# Refining an antibody Fv against a Butyrivibrio DUF6465 protein

Target, a DUF6465 family protein from unclassified Butyrivibrio (possibly one domain of it): MAGKKSPATAPAKKADDLQASVELQYAGKSISYDDMVESARQYWTKDLGHKIDELKSLELYVKPEEDRVYYVANGKEVGSSTL

Starting antibody Fv: VH: QVQLQQSGPGLVKPSGTLSLTCAVSGASVTEPGRWSWVRQSPGRGLEWIGGIYYNGSTNYSPSLKSRVTMSVDQPKNQFSLHLTSVTAADTAVYYCARDLFEGSYWGQGTLVTVSS VL: DIQLTQSPSSLSVSVGDRVTITCRASQAIKYSLAWYQQKPGKAPKLLLYARMRRASGVPSRFSGSGSGTDFTLTISSLQPEDFATYYCQHYYDDEFFGGGTKVEIK

Co-folded model of the target and the binder:
């Protein structure tokens, strides 16, 4: 079974000159990466009552067919919100 | 669906304690969300007082923190506000609310007057 | 403390008008801004959250925009039931409401 620990590759030490952004567009919507991260942060604080500095890691699972983004915080806290 | 029903006295003497209770139906106080109190007066408009979670975690407005206590009563499915050392400046309509990222549910409001 | 300045403080408008209300934060609050509608004798009702997202049951004539410090609420074609007071609120570090904008019939 593949271990849960993948090699975490640190970003290259070289300055990354590439400026990139992501927009998810469907059904007349345009949702950025930052919109989704902020939704997770607000759920973490507003719905769960945690402090923002306790959020150390965040995984996002975007499901346009459900009109939702799902997130896992700190490897164990799950949540979701509307895209 | 979620309904919040407020209760508590509408008149409080200066230097006394303002105490209000919010009864919750259609949801449990142990579910996700912040159980909050907000007040409104003609001179100061809407003012967030603070909120409490099921686990006892609280977040109070910095300007009121020294005088505010909130609690949850799980068996009764209620949450409460206590504001001590009140003055006429605390006269306002007080609302309880459930705050979620995607929604907000409010009680009917209670006018509390601080007067001799 | 992050202050919110709403403008205008009041509007006198007619049914069918396009209404724009602004909310300016004293420092950046990213996307952490909500709009509330309040009618006399009633509790505030959540209208928009995360600067632009409509709460459940809110008609599409209500829209929001902005980021950082400057935010707007727009009502594309005012309806009779839209005469009310509108408040912005931020919830970035602390929670404050704007001073309100009263939208009343001309």
């Amino acid at each position: 079974m593949a271990g849960k620990k993948s090699p975490a590759t640190a970003p290259a030490k070289k300055a990354d000159d590439l400026q990139a952004s992501v927009e998810l567009q469907y059904a007349g919507k345009s949702i950025s990466y930052d919109d989704m991260v902020e939704s997770a942060r607000q759920y973490w604080t507003k719905d769960l009552g945690h402090k923002i500095d306790e959020l150390k890691s965040l995984e996002l699972y975007v499901k346009p067919e459900e009109d939702r983004v799902y997130y896992v915080a700190n490897g164990k806290e799950v949540g979701s919100s509307t895209l | 669906q979620v309904q919040l029903q407020q209760s508590g006295p509408g008149l409080v003497k200066p230097s006394g304690t303002l105490s209000l209770t919010c009864a919750v139906s259609g949801a449990s106080v142990t579910e996700p969300g912040r159980w909050s109190w907000v007040r409104q007066s003609p001179g100061r408009g809407l003012e967030w007082i603070g909120g409490i979670y099921y686990n006892g975690s609280t977040n109070y407005s910095p300007s009121l923190k020294s005088r505010v206590t909130m609690s949850v009563d799980q068996p009764k499915n209620q949450f409460s506000l206590h504001l001590t050392s009140v003055t006429a400046a605390d006269t306002a309509v007080y609302y309880c609310a459930r705050d979620l990222f995607e929604g907000s549910y409010w009680g009917q409001g209670t006018l509390v007057t601080v007067s001799s | 403390d992050i202050q919110l300045t709403q403008s205008p403080s009041s509007l006198s408008v007619s049914v069918g008008d396009r209404v724009t209300i602004t909310c300016r934060a004293s420092q950046a609050i990213k996307y952490s801004l909500a709009w509330y509608q309040q009618k006399p004798g009633k509790a505030p009702k959540l209208l928009l959250y995360a600067r632009m997202r409509r709460a459940s049951g809110v008609p599409s004539r209500f829209s929001g925009s902005g980021s950082g410090t400057d935010f707007t609420l727009t009502i594309s074609s005012l309806q009779p039931e839209d005469f009310a007071t509108y408040y912005c609120q931020h919830y970035y570090d602390d929670e404050f409401f704007g001073g309100g904008t009263k939208v009343e019939i001309k």

The site combined a helical face of the target, including D35, E38, S39, Q42 and T45 to L48, with the loop at G49 and the chain's end, S81 to L83. The antibody's VH loops met the T45 to G49 stretch and S81 and T82, while its VL loops met the helical face and the final two residues. Antibody residues are marked VH or VL and numbered sequentially along each chain.

All structures and binding outcomes here were computed, and none was measured. Each step was compared with the parent sequence, the best design up to that point.

## Step 1: VH F101R

Engineered into the parent sequence, VH F101R was predicted to loosen binding greatly. The phenylalanine, in CDR-H3, had packed against target S39, Q42 and S81 while its backbone hydrogen-bonded to target D47. The arginine variant could not be placed reliably, suggesting that a flexible, charged side chain was a poor substitute for the flat ring.

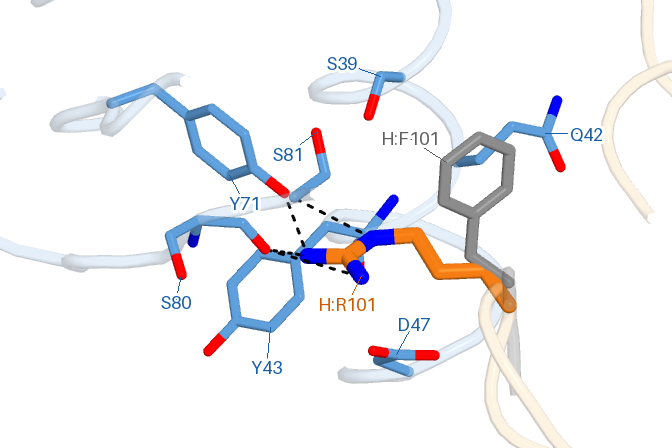
VH F101R near target S39, Q42, D47 and S81, with the old side chain gray, the new one orange and target residues blue. Each close-up shows one of several predicted models, with close polar atoms joined by dashes; the discussion ignores those that don't recur across predictions.

## Step 2: VH S104D + VL R53L

The VH S104D + VL R53L form was predicted to grip the target far less tightly. VH S104, in CDR-H3, had made no lasting contact, whereas VL R53, in CDR-L2, had hydrogen-bonded to the backbone of target T82 and L83. Leucine's side chain cannot make such bonds, but with paired mutations and no dependable model, neither could be blamed alone.

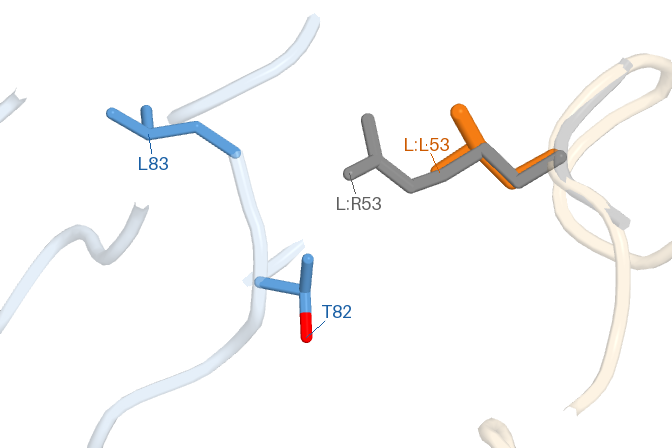
VL R53L beside target T82 and L83, with the variant laid onto the earlier design's pose.

## Step 3: VH F101R + VL Y31N

VH F101R + VL Y31N was flagged as probably looser than the parent sequence. The arginine formed a salt bridge with target D47 and hydrogen bonds to target Y71, S80 and S81, but lacked the ring's packing on target S39 and S81. In CDR-L1, VL N31 traded tyrosine's packing on target D34 and E38 for a hydrogen bond to target D35. VH E102 also lost contacts with target S81 and T82. The new polar bonds apparently did not repay these losses.

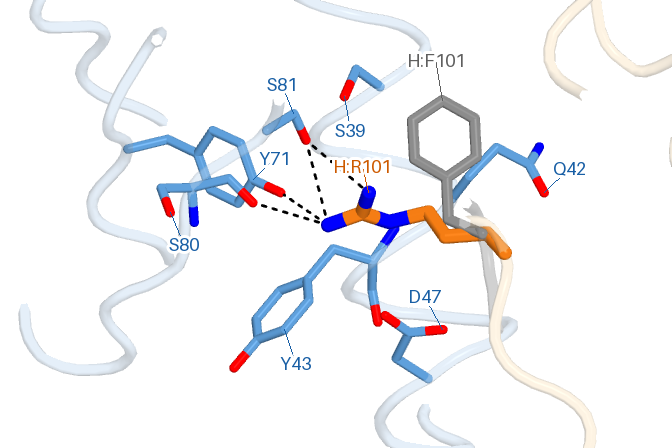
VH F101R among target S39, D47, Y71, S80 and S81.

## Step 4: VH E102S

In the VH E102S variant, predicted recognition of the target was far poorer than in the parent sequence. This CDR-H3 glutamate had rested against target S81 and hydrogen-bonded to both the backbone and side chain of target T82. No trustworthy complex emerged with serine, which is polar but uncharged and probably too short to reach the same partners.

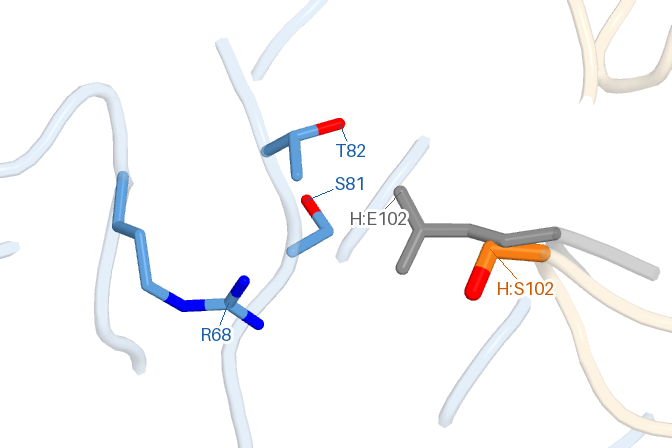
VH E102S with target R68, S81 and T82.

## Step 5: VH Y53L

VH Y53L was a large predicted loss for binding. The CDR-H2 tyrosine had lain along target K46 to G49 and hydrogen-bonded to the backbone of target T45 and K46. With leucine, the binding arrangement became uncertain. Greasy bulk alone seemed insufficient against a stretch of exposed backbone that offers polar partners.

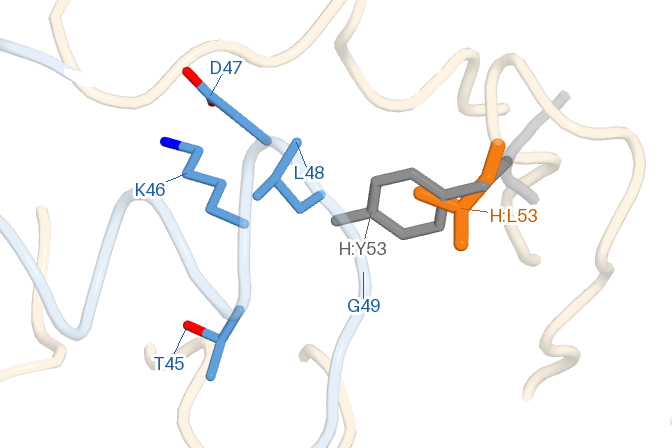
VH Y53L alongside target T45 to G49.

## Step 6: VH Y53H

Introduced into the parent sequence, VH Y53H was predicted to tighten binding. Histidine kept the hydrogen bonds to the backbone of target T45 and K46, although its close packing narrowed to target G49. Nearby, VH Y54 settled against target L48, and VH N55 and VH S57 bonded to the backbone of target L48 and G49, respectively. VL S32 lost its bond to target Q42.

Unlike leucine, histidine is both aromatic and polar, and its smaller ring may have let the rest of CDR-H2 approach more closely. VH Y53H was carried forward.

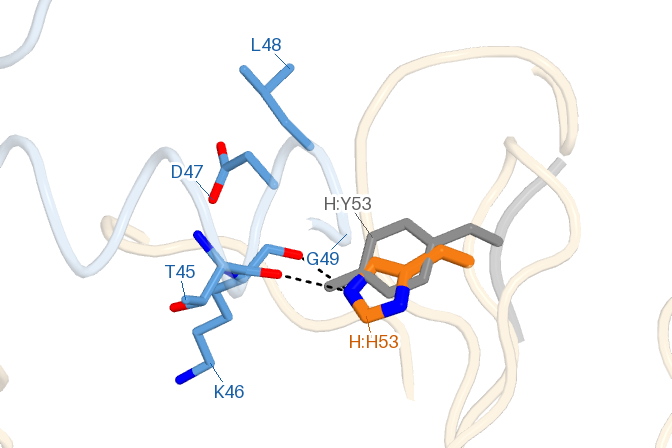
VH Y53H alongside target T45 to G49.

## Step 7: VH F101R

The VH F101R form of the new parent sequence was expected to hold the target less tightly. Arginine again paired with target D47, but gave up packing on target S39 and S81 and sat near the like charge of target R68. VH H53 shifted its backbone partners from target T45 and K46 to D47 and L48. A salt bridge can evidently come at a cost to the surrounding fit.

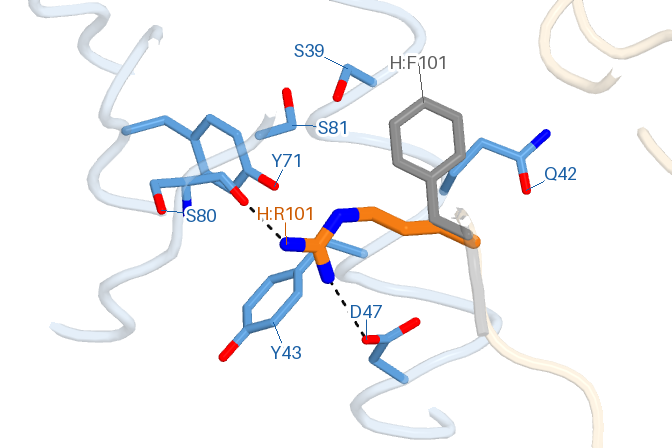
VH F101R among target S39, Q42, Y43, D47 and S81.

## Step 8: VH E102F

VH E102F stood out as probably far looser than the parent sequence, and it yielded no reliable complex. Phenylalanine supplied the bulk that serine lacked, but could not reproduce glutamate's side-chain hydrogen bonding at target T82. Filling the space was apparently not enough.

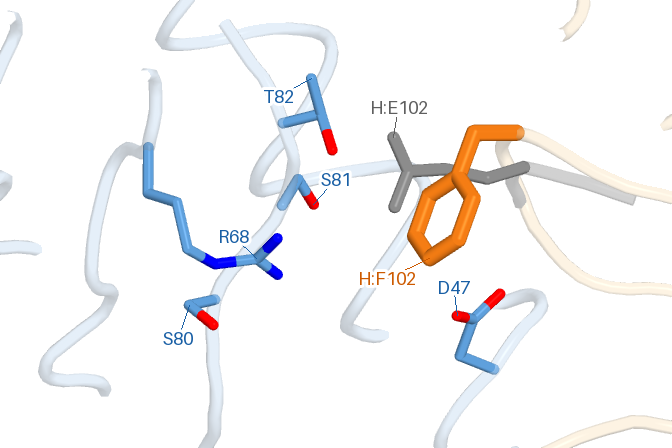
VH E102F with target R68, S80, S81 and T82.

## Step 9: VL R53L

In the VL R53L variant, modelled recognition was poorer than in the parent sequence. Leucine only grazed target T82 and L83, where arginine had bonded to the backbone and packed against L83. VL Y31 and VL Y91 also lost contacts with target D34 and Q42, respectively. Tested alone, this mutation suggested that the target's tail favored a long hydrogen-bond donor over a hydrophobic partner.

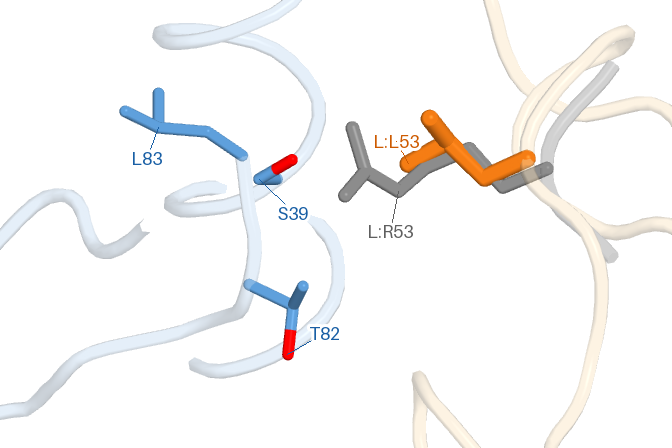
VL R53L with target S39, T82 and L83.

## Step 10: VH R34L + VH N55Y

VH R34L + VH N55Y was a computed loss for binding. Leucine in CDR-H1 removed a positive charge near target K46 but scarcely reached that residue. In CDR-H2, VH Y55 retained a bond to the backbone of target L48, yet VH Y54 lost its packing there and VH S57 lost its bond to target G49. A disturbed CDR-H2 may have outweighed any relief of repulsion, though the mutations' effects could not be separated.

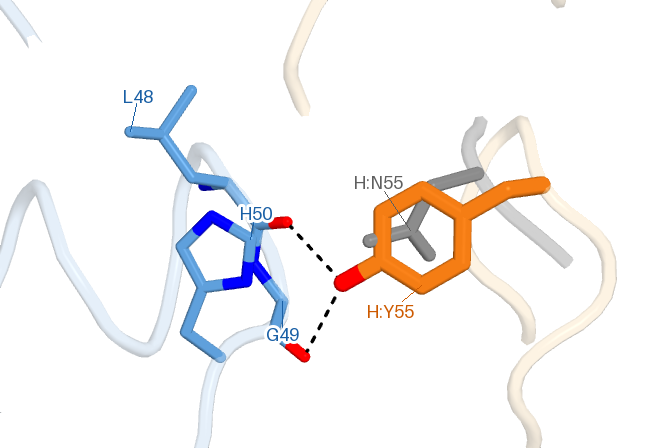
VH N55Y beside target L48, G49 and H50.

## Step 11: VH E102R

Built into the parent sequence, VH E102R was predicted to weaken binding sharply, with no credible placement on the target. Arginine is long and polar, but it reverses the charge and donates hydrogen bonds where glutamate accepts them. Together with serine and phenylalanine, it pointed to a need for an acceptor with enough reach at target T82.

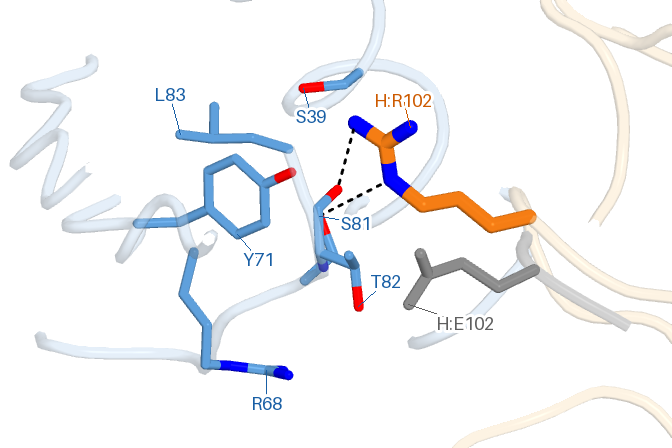
VH E102R with target R68, S81, T82 and L83.

## Step 12: VL Y92F

The VL Y92F form was predicted to grip the target more tightly. This CDR-L3 tyrosine had only brushed target E38, R41 and I52, whereas phenylalanine packed against R41 and I52. Removing the hydroxyl probably let the ring settle against the isoleucine and the hydrocarbon stretch of the arginine.

VH P32 gained packing on target D47 and VL S32 a bond to target E38. Like-charge encounters with target R41 and K46 disappeared, as did the packing of VH Y54 on target L48. VL Y92F joined VH Y53H in the parent sequence.

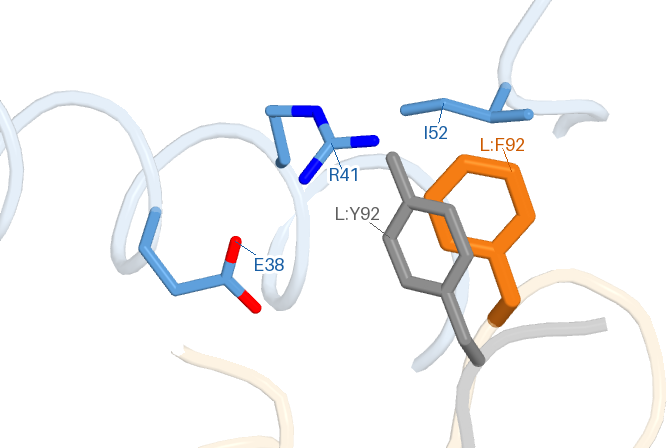
VL Y92F with target E38, R41 and I52.

## Step 13: VH D99M + VL S32A

VH D99M + VL S32A was flagged as probably tighter than the parent sequence. In CDR-H3, methionine touched target K46 only lightly, as aspartate had. In CDR-L1, alanine gave up serine's hydrogen bonds to target E38 and Q42. Elsewhere, VH P32 gained packing on target L48 and VH H53 on target K46, while VL Y31 left target D34 and VL R51 lost its salt bridge with target D35.

The mutated residues' own contacts did not explain the gain, and neither mutation could be credited alone. Both were carried forward.

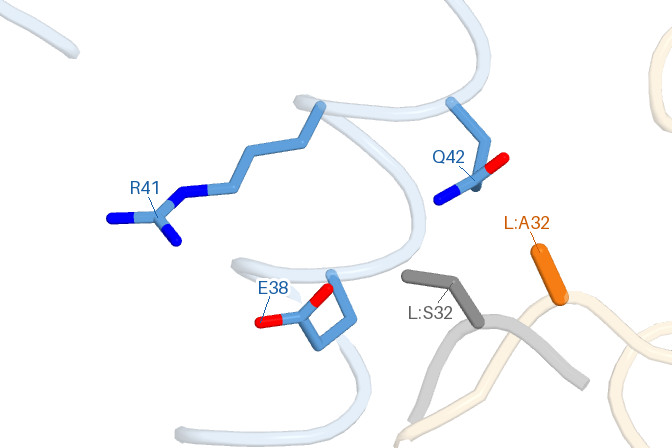
VL S32A with target E38, R41 and Q42.

## Step 14: VH F101R + VL E95D

In the VH F101R + VL E95D variant, predicted recognition fell below that of the parent sequence. Arginine once more exchanged packing on target S39 and S81 for polar bonds, including the salt bridge to target D47, and lay near target R68. The shorter VL D95, in CDR-L3, lost a faint contact with target K46.

VL R51 regained its salt bridge, but VH H53 and VL R53 lost backbone bonds to target G49 and T82, respectively. The result matched the other VH F101R variants in direction, leaving the effect of VL E95D unresolved.

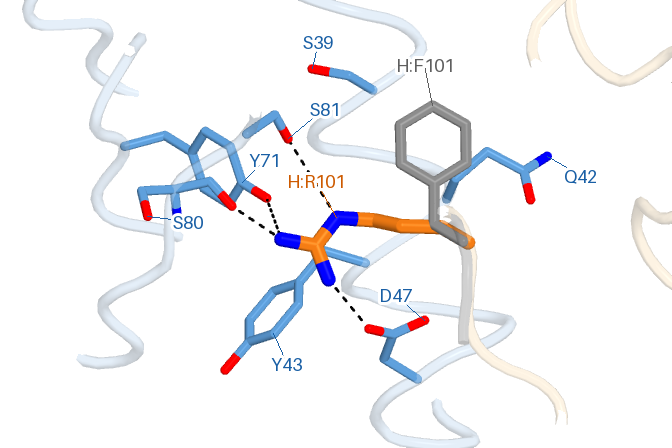
VH F101R among target S39, D47, Y71, S80 and S81.

## Step 15: VH R34Y

VH R34Y was a large predicted loss for binding. The CDR-H1 arginine had barely reached target T45 and K46, and tyrosine merely skimmed K46. However, VH H53 and VH S57 lost their bonds to target G49, and packing on target L48 passed from VH H53 to VH Y54. Since the VH R34L-containing variant also unsettled CDR-H2, the arginine may have supported that loop indirectly.

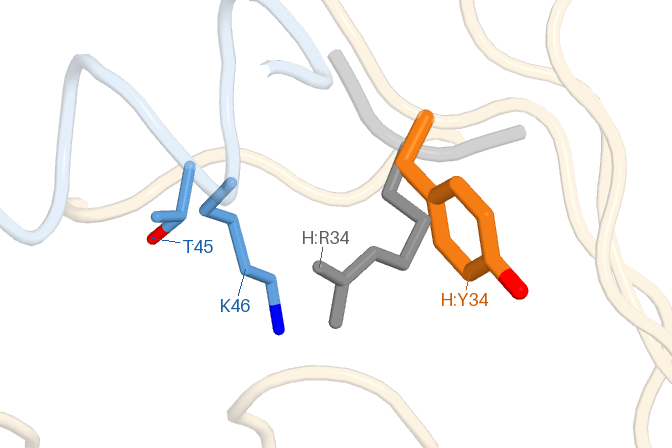
VH R34Y beside target T45 and K46.

## The resulting design

The best design came from step 13 and carried VH Y53H + VH D99M + VL S32A + VL Y92F. It had a confidently modelled interface and was predicted to bind far better than the starting Fv.

Final sequence: VH: QVQLQQSGPGLVKPSGTLSLTCAVSGASVTEPGRWSWVRQSPGRGLEWIGGIHYNGSTNYSPSLKSRVTMSVDQPKNQFSLHLTSVTAADTAVYYCARMLFEGSYWGQGTLVTVSS VL: DIQLTQSPSSLSVSVGDRVTITCRASQAIKYALAWYQQKPGKAPKLLLYARMRRASGVPSRFSGSGSGTDFTLTISSLQPEDFATYYCQHYFDDEFFGGGTKVEIK

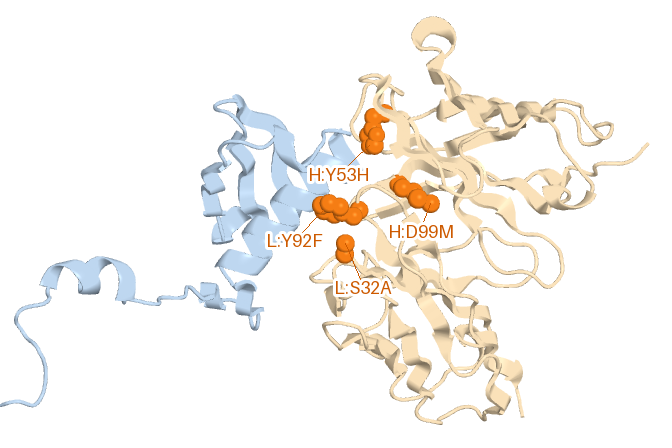
The final complex, with the target pale blue, the antibody pale orange and side chains that differ from the start as orange spheres.

## What the target wants from a binder

The predictions favored hydrogen bonding to the target's backbone at K46 to G49, supplied by VH G33, VH H53, VH N55 and VH S57, with a small polar ring preferred at VH 53. At the target's tail, they favored glutamate at VH 102 for T82 and arginine at VL 53 for the backbone of T82 and L83.

Phenylalanine suited VH 101, against target S39, Q42 and S81, and VL 92, which finally packed on target Q42 and I52. VH M99 and VL A32 were favored as a pair, for unclear reasons.

The predictions argued against arginine at VH 101 despite its salt bridge, leucine at VH 53 or VL 53, and serine, phenylalanine or arginine at VH 102. They also favored keeping VH R34, even though it hardly touched the target.